Nanobody design against a HigB family toxin

The target is a bacterial HigB family toxin from a type II toxin-antitoxin system.

Target sequence: MLYYLPMHILSKKALETFWLKHSVAKSPLEVWYRLVSTSRFDTFTDVKKTFNSADYFCPYTIFDVGGNNFRVITIIHYNRQKLYIREVFTHAEYNRWNKTHRRNKL

Starting nanobody, numbered sequentially along the chain: ELQLVESGGGLVQAGGSLTVSCAASGFTFSSYIMGWSRQAPGKERELVAYITRAGTTLYEDTVKGRFTISRDNAKNTLYLQMNSLKPEDTAMYYCARDENLNLSNLYWGQGTQVTVSG

The two are predicted to dock like this:
């Protein structure tokens, strides 16, 4: 039914807003965007086959982009092939977000 | 240790074709996204093409339709077939192993020069 449909990313604006403030992020985020938007992923295991360092922290799928410098925080709806960008962070921003979100759930 | 050795560059006339290749050693080649980048004199380095472990490809817009990236995992070799070459394709071409789409810290070799005249 949807096996030919590539992942639809919602929205590129979040990436554009981020790299206006962090210009070195533009090239790796554009590559990330294009790789994801030309691919079909049915499970998180499929995501890890392309993005070895991707992390799952329910409900988020978190991508390392630009080495250890940037994180894209997403929610993926595999049945509809839709990926929602929730946040784009520097390393420092992600560390603060991660402490808040993982520690508060203990 | 990790080594990437580019070869096959040279001088070609505009409209011509050329294949460059990259011999990889010191890591499990089949486990990585690989790519080509290029740098023309006085210009910033730019992505040319990426190929994933599964063979999905991504091209920079100005080379799309003219360039083909491919990989041979049995030979640990990455290829870039370049057709319909233009003078603006003149650059040093670099093979790279991807590390989380880190374009500024990609591992790359000495490069191979491609010069397109006319």
């Amino acid at each position: 039914m949807l096996y030919y449909l590539p992942m639809h990313i919602l929205s590129k604006k979040a990436l554009e807003t981020f790299w206006l403030k962090h210009s070195v992020a533009k090239s790796p985020l554009e590559v990330w965007y294009r790789l994801v938007s030309t691919s079909r992923f049915d499970t998180f295991t499929d995501v890890k086959k392309t993005f070895n360092s991707a992390d799952y922290f329910c409900p988020y799928t978190i991508f390392d982009v630009g080495g250890n410098n940037f994180r894209v925080i997403t929610i993926i709806h595999y049945n509809r092939q839709k990926l929602y960008i929730r946040e784009v962070f520097t390393h420092a921003e992600y560390n603060r977000w991660n402490k808040t979100h993982r520690r508060n759930k203990l | 240790e990790l080594q990437l050795v580019e070869s096959g560059g040279g001088l070609v006339q505009a409209g011509g074709s050329l294949t460059v290749s990259c011999a990889a050693s010191g890591f499990t080649f089949s486990s990585y996204i690989m790519g080509w980048s290029r740098q023309a004199p006085g210009k910033e380095r730019e992505l040319v093409a990426y190929i994933t472990r599964a063979g999905t490809t991504l091209y920079e817009d100005t080379v799309k339709g003219r360039f083909t990236i491919s990989r041979d995992n049995a030979k640990n070799t990455l290829y870039l077939q370049m057709n319909s070459l233009k003078p603006e394709d003149t650059a040093m071409y670099y093979c790279a192993r991807d590390e989380n789409l880190n374009l500024s810290n990609l591992y790359w070799g000495q490069g191979t020069q491609v010069t397109v005249s006319g």

All structures and outcomes here are computed predictions about the interface, not laboratory measurements.

Trial 1. N100S+N102T alters the binder's CDR3. N100 hydrogen-bonds to target S53, rests against D64 and pairs backbones with G66 and G67, two target glycines that binder N102 also touches. After these mutations, the binder is predicted to hold on more loosely than the starting design, the first baseline. No reliable binding geometry emerges. Serine may be too short to replace asparagine, but either mutation could be responsible.

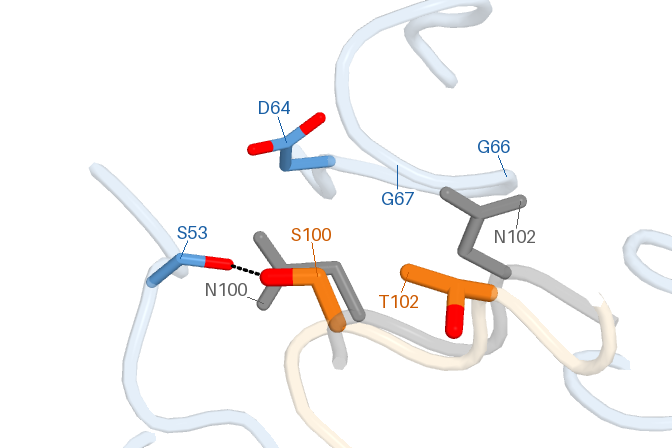
N100S+N102T is shown near target S53, D64, G66 and G67, with old side chains gray, new ones orange and target residues blue. In every panel, a dashed line is a polar contact in that particular model; some don't hold up in repeat predictions, and the text doesn't count them.

Trial 2. Y50H replaces a CDR2 tyrosine lying against target V31. It leaves the nanobody a weaker binder in the prediction, with its placement uncertain. The smaller, more polar histidine probably covers this hydrophobic helix surface less well.

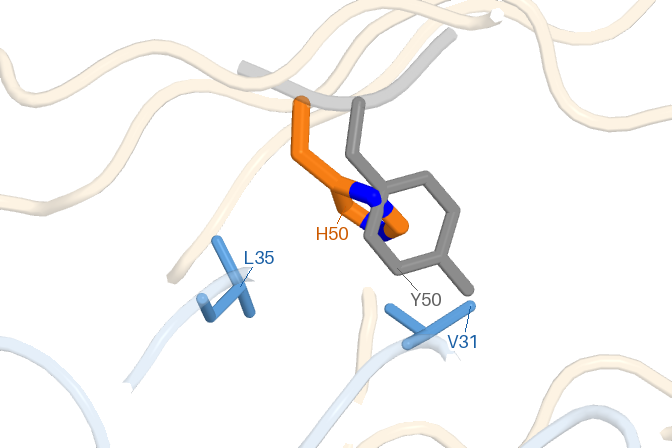
Y50H is shown with target V31 and L35.

Trial 3. R53I+T56N changes two CDR2 residues: R53 lies along target K49 and hydrogen-bonds to its backbone, while T56 grazes target T38 and S39. When the pair is applied, contact with the target should weaken. The new contacts cannot be assigned. Isoleucine's side chain cannot donate a hydrogen bond, a plausible cost, though neither mutation is tested alone.

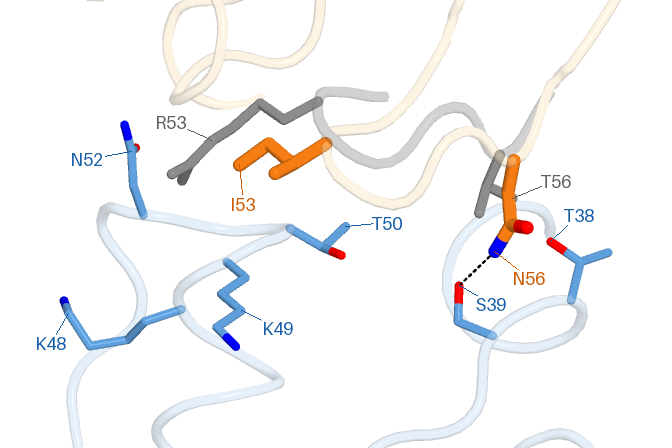
R53I+T56N is shown with target T38, S39, K49 and T50.

Trial 4. L58D swaps a CDR2 leucine nestled against target R34 and L35. The variant is predicted to bind less strongly than the baseline and has no dependable bound arrangement. Aspartate might seem a natural partner for that arginine, but nonpolar contact with its long stem and the neighboring leucine apparently matters more.

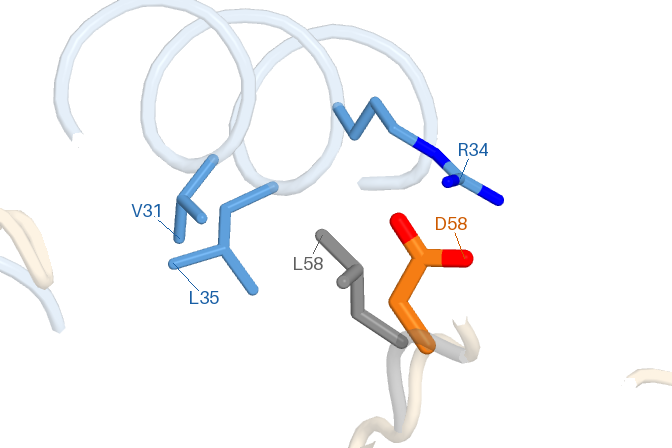
L58D is overlaid on the earlier design's pose, beside target V31, R34 and L35.

Trial 5. N100K replaces the CDR3 asparagine that hydrogen-bonds to target S53 and touches D64 and G67. With N100K introduced, predicted affinity rises, and the mutation joins the baseline. Lysine keeps the backbone bonds to target G66 and G67, lies against S53, D64 and G67, and trades the S53 hydrogen bond for one to N68. Its reach probably helps, as may its positive charge near the acidic D64.

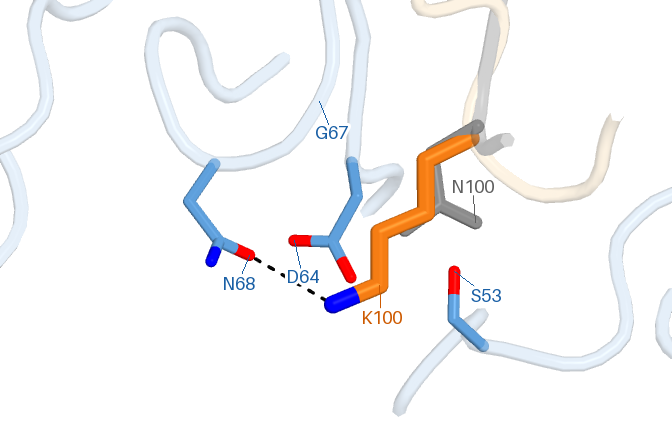
N100K is shown with target S53, D64, G67 and N68.

Trial 6. K100T exchanges that lysine, which spans target S53, D64 and G66 to N68. After K100T, the binder is expected to hold on far more loosely than the baseline does. Its position on the target becomes unclear. Short, branched threonine presumably cannot reach N68, and it offers D64 no opposite charge.

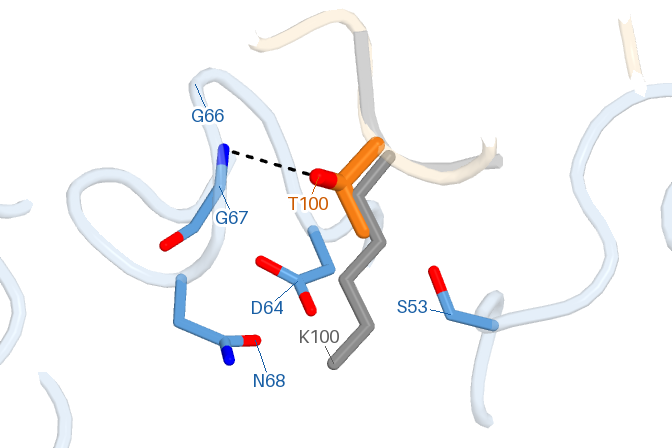
K100T is shown with target S53, D64 and G66 to N68.

Trial 7. A54V enlarges a CDR2 alanine that only brushes target K49 and T50. It leaves the nanobody a stronger predicted binder and is carried forward alongside N100K. Valine settles against K49, where its added carbons probably cover more of the lysine's hydrocarbon stem.

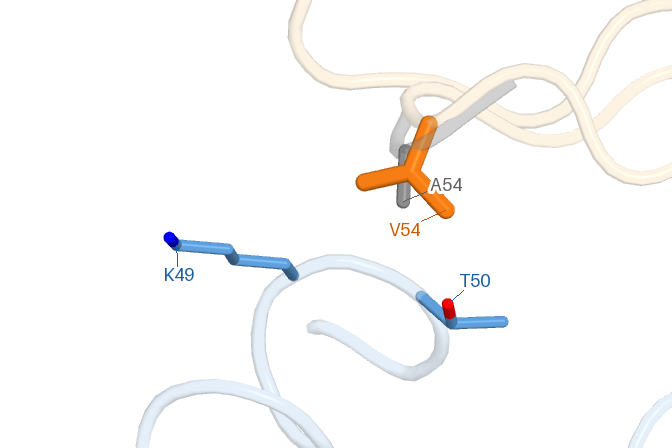
A54V is shown with target K49 and T50.

Trial 8. L58D+L103V changes two binder leucines: L58 meets target R34 and L35, and L103 in CDR3 meets target S27, P28 and V31. When both are applied, contact with the target should weaken sharply. No trustworthy complex results. Both mutations remove nonpolar surface facing the target helix, but L58D is already unfavorable alone, so the effect of L103V is unknown.

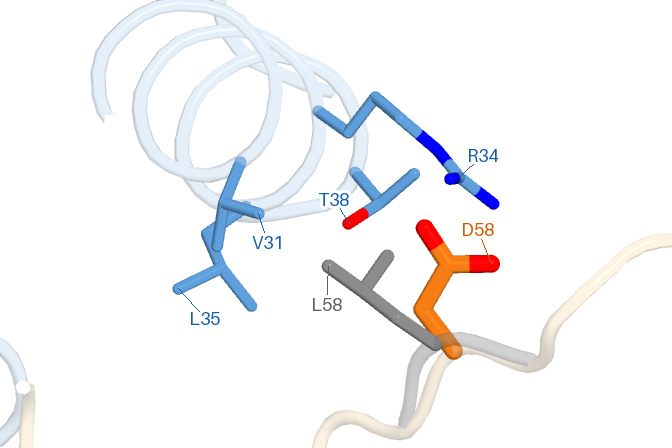
L58D is overlaid on the earlier design's pose, near target V31, R34, L35 and T38.

Trial 9. L101G acts on a CDR3 leucine that sits against target V31 and W32 and shares a backbone hydrogen bond with G66. The variant is computed to bind far less strongly than the baseline and cannot be placed with confidence. Glycine likely leaves the hydrophobic patch uncovered and may make the binder loop too flexible.

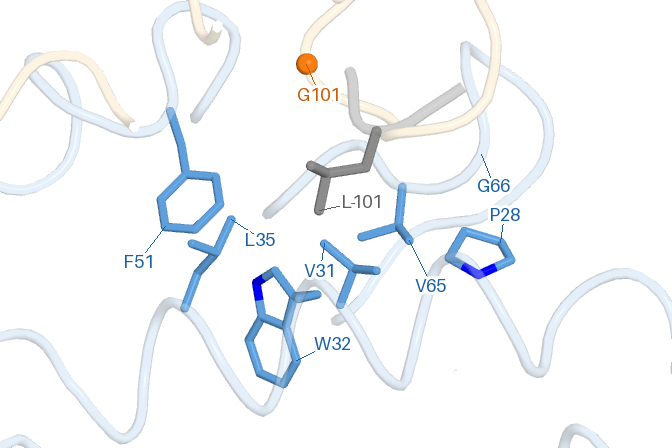
L101G is overlaid on the earlier design's pose, among target V31, W32, L35, V65 and G66.

Trial 10. L58D returns alone, on the baseline carrying K100 and V54, where L58 still contacts target R34 and L35. With it introduced, predicted affinity falls steeply. The bound geometry is again unresolved, suggesting that gains elsewhere cannot offset a charge at this nonpolar contact.

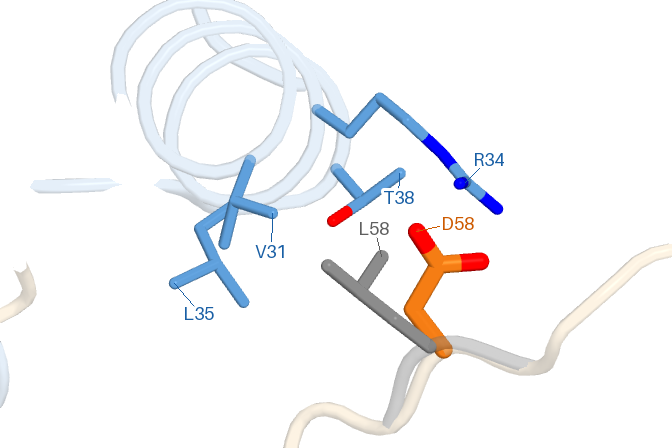
L58D is laid onto the earlier design's pose, with target V31, R34, L35 and T38.

Trial 11. V54W+L101K alters the binder valine beside target K49 and the binder leucine on target V31 and W32. After these mutations, the modelled binder holds on far more loosely than the baseline does. Its contacts are uncertain. Burying lysine in a hydrophobic patch is a likely cost, and whether tryptophan fits at binder position 54 remains open.

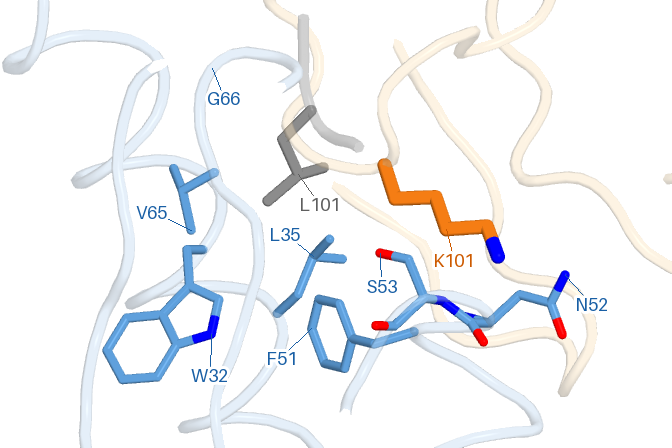
L101K is overlaid on the earlier design's pose, among target W32, L35, F51 and V65.

Trial 12. Y59A replaces a CDR2 tyrosine whose backbone hydrogen-bonds to target R34. It leaves the nanobody an about equally good binder in the prediction, and the baseline keeps Y59. Alanine makes the same backbone bond, which suggests that the ring adds little to the interface.

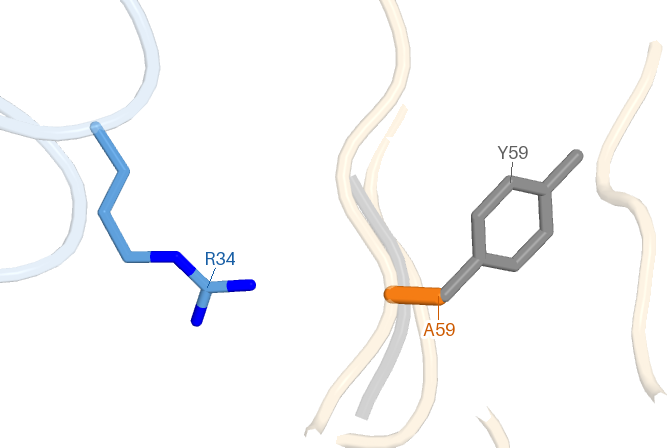
Y59A is shown with target R34.

Trial 13. T56I+K100N changes binder T56, now resting on target T38, and reverts the lysine that lies by target D64 and bonds to N68. When the pair is applied, contact with the target should weaken greatly. Isoleucine meets target S39 instead, while asparagine regains the bond to S53 and lacks the one to N68. Trial 5 suggests that the reversion contributes, but T56I may add to the loss.

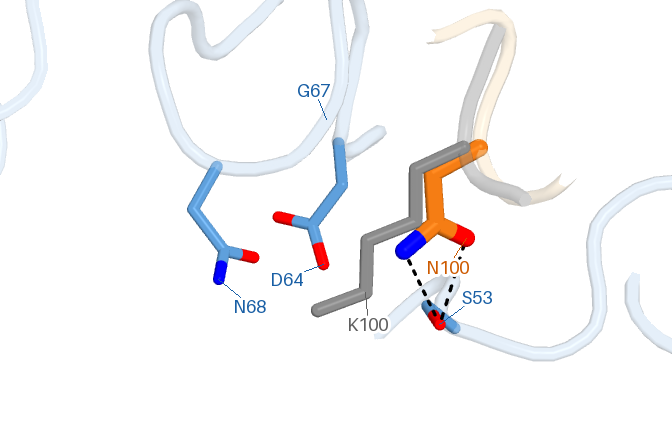
K100N is shown with target S53, D64, G67 and N68.

Trial 14. K100G+L101G changes adjacent CDR3 residues, the first contacting target S53, D64 and G66 to N68, the second V31, W32 and G66. The variant is predicted to bind far less strongly than the baseline, with no well-defined position. Glycines can still make backbone bonds, so the side chains, or the loop shape they support, appear necessary.

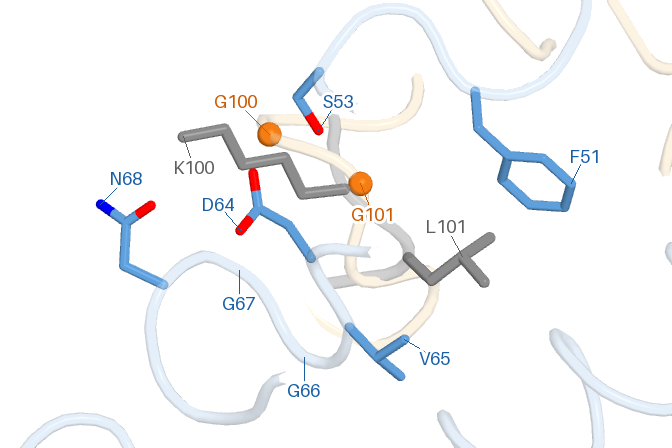
K100G+L101G is overlaid on the earlier design's pose, near target F51, S53 and D64 to N68.

Trial 15. T52Q+L101T replaces the CDR2 threonine against target T50 and the CDR3 leucine against target V31 and W32. With both introduced, computed affinity falls sharply. The prediction gives no reliable new contacts. Threonine may be too small and polar for binder position 101, but this pair cannot separate the two effects.

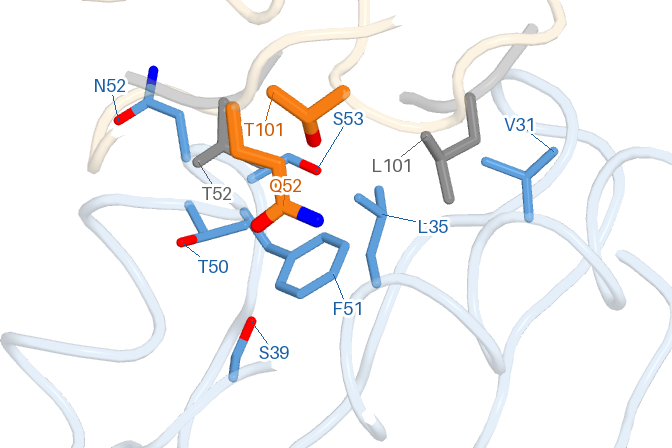
T52Q+L101T is overlaid on the earlier design's pose, near target V31, L35, T50 and F51.

Trial 16. T52Q alone changes the binder threonine that touches target T50. After T52Q, the binder is expected to hold on far more loosely than the baseline does. Its placement is doubtful even with L101 intact, so the longer glutamine probably does not fit this close contact.

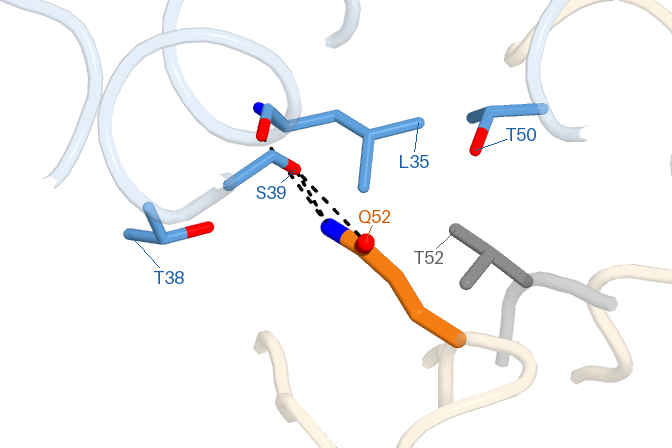
T52Q is shown with target L35, T38, S39 and T50.

Trial 17. I33N+E99Y changes I33 in CDR1, which skims target L35 and T50, and E99 in CDR3, which scarcely reaches target G67. The pair leaves the nanobody a far stronger predicted binder, and both mutations are kept. Binder N33 hydrogen-bonds to the backbone of target T50, while Y99 only grazes target S53. Elsewhere, binder Y50 shifts from target V31 to L35, and binder T56 loses its contact with target T38. The new hydrogen bond may explain the gain, but removing a negative charge near the target's D64 region could also help, and neither mutation is isolated.

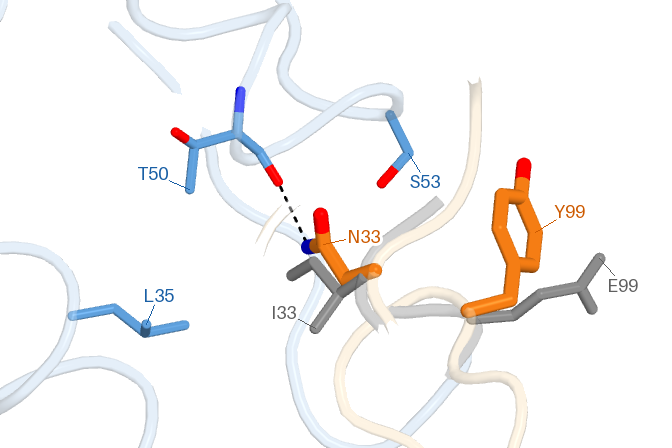
I33N+E99Y is shown with target L35, T50 and S53.

The best design overall carries I33N+A54V+E99Y+N100K. It is predicted to bind far more strongly than the starting nanobody, through a confidently modelled interface.

Final sequence: ELQLVESGGGLVQAGGSLTVSCAASGFTFSSYNMGWSRQAPGKERELVAYITRVGTTLYEDTVKGRFTISRDNAKNTLYLQMNSLKPEDTAMYYCARDYKLNLSNLYWGQGTQVTVSG

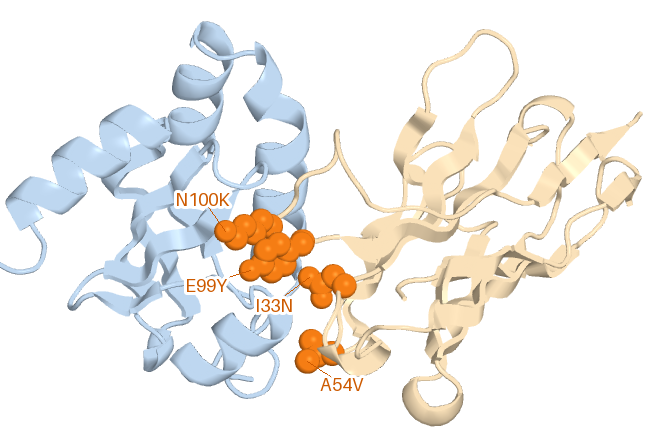
The final complex is shown with the target pale blue, the binder pale orange and the side chains of I33N+A54V+E99Y+N100K as orange spheres.

The predictions favor a CDR3 that pairs its backbone with target G66 and G67, with binder N102 resting alongside. At binder position 100, a long, positive side chain does best among those tried: in the final design, lysine hydrogen-bonds to target N68 and forms a salt bridge with D64. Position 101 favors a sizable hydrophobic residue, with leucine covering target V31, W32 and V65.

Along the target helix from P28 to L35, the predictions favor nonpolar cover from binder Y50, L58 and L103, although L103 is never varied alone. Binder position 59 contributes through its backbone and tolerates alanine. Around target K49 and T50, the favored binder has compact T52, modestly sized hydrophobic V54, and side chains that can hydrogen-bond to the target backbone, as R53 and N33 do. Those last two positions are tested only in pairs.

The predictions argue against aspartate at binder position 58 despite the nearby target arginine, and against histidine at 50, glutamine at 52, short side chains at 100 and glycine at 101. Polar or charged residues at 101 also look unfavorable, though that evidence comes only from paired mutations.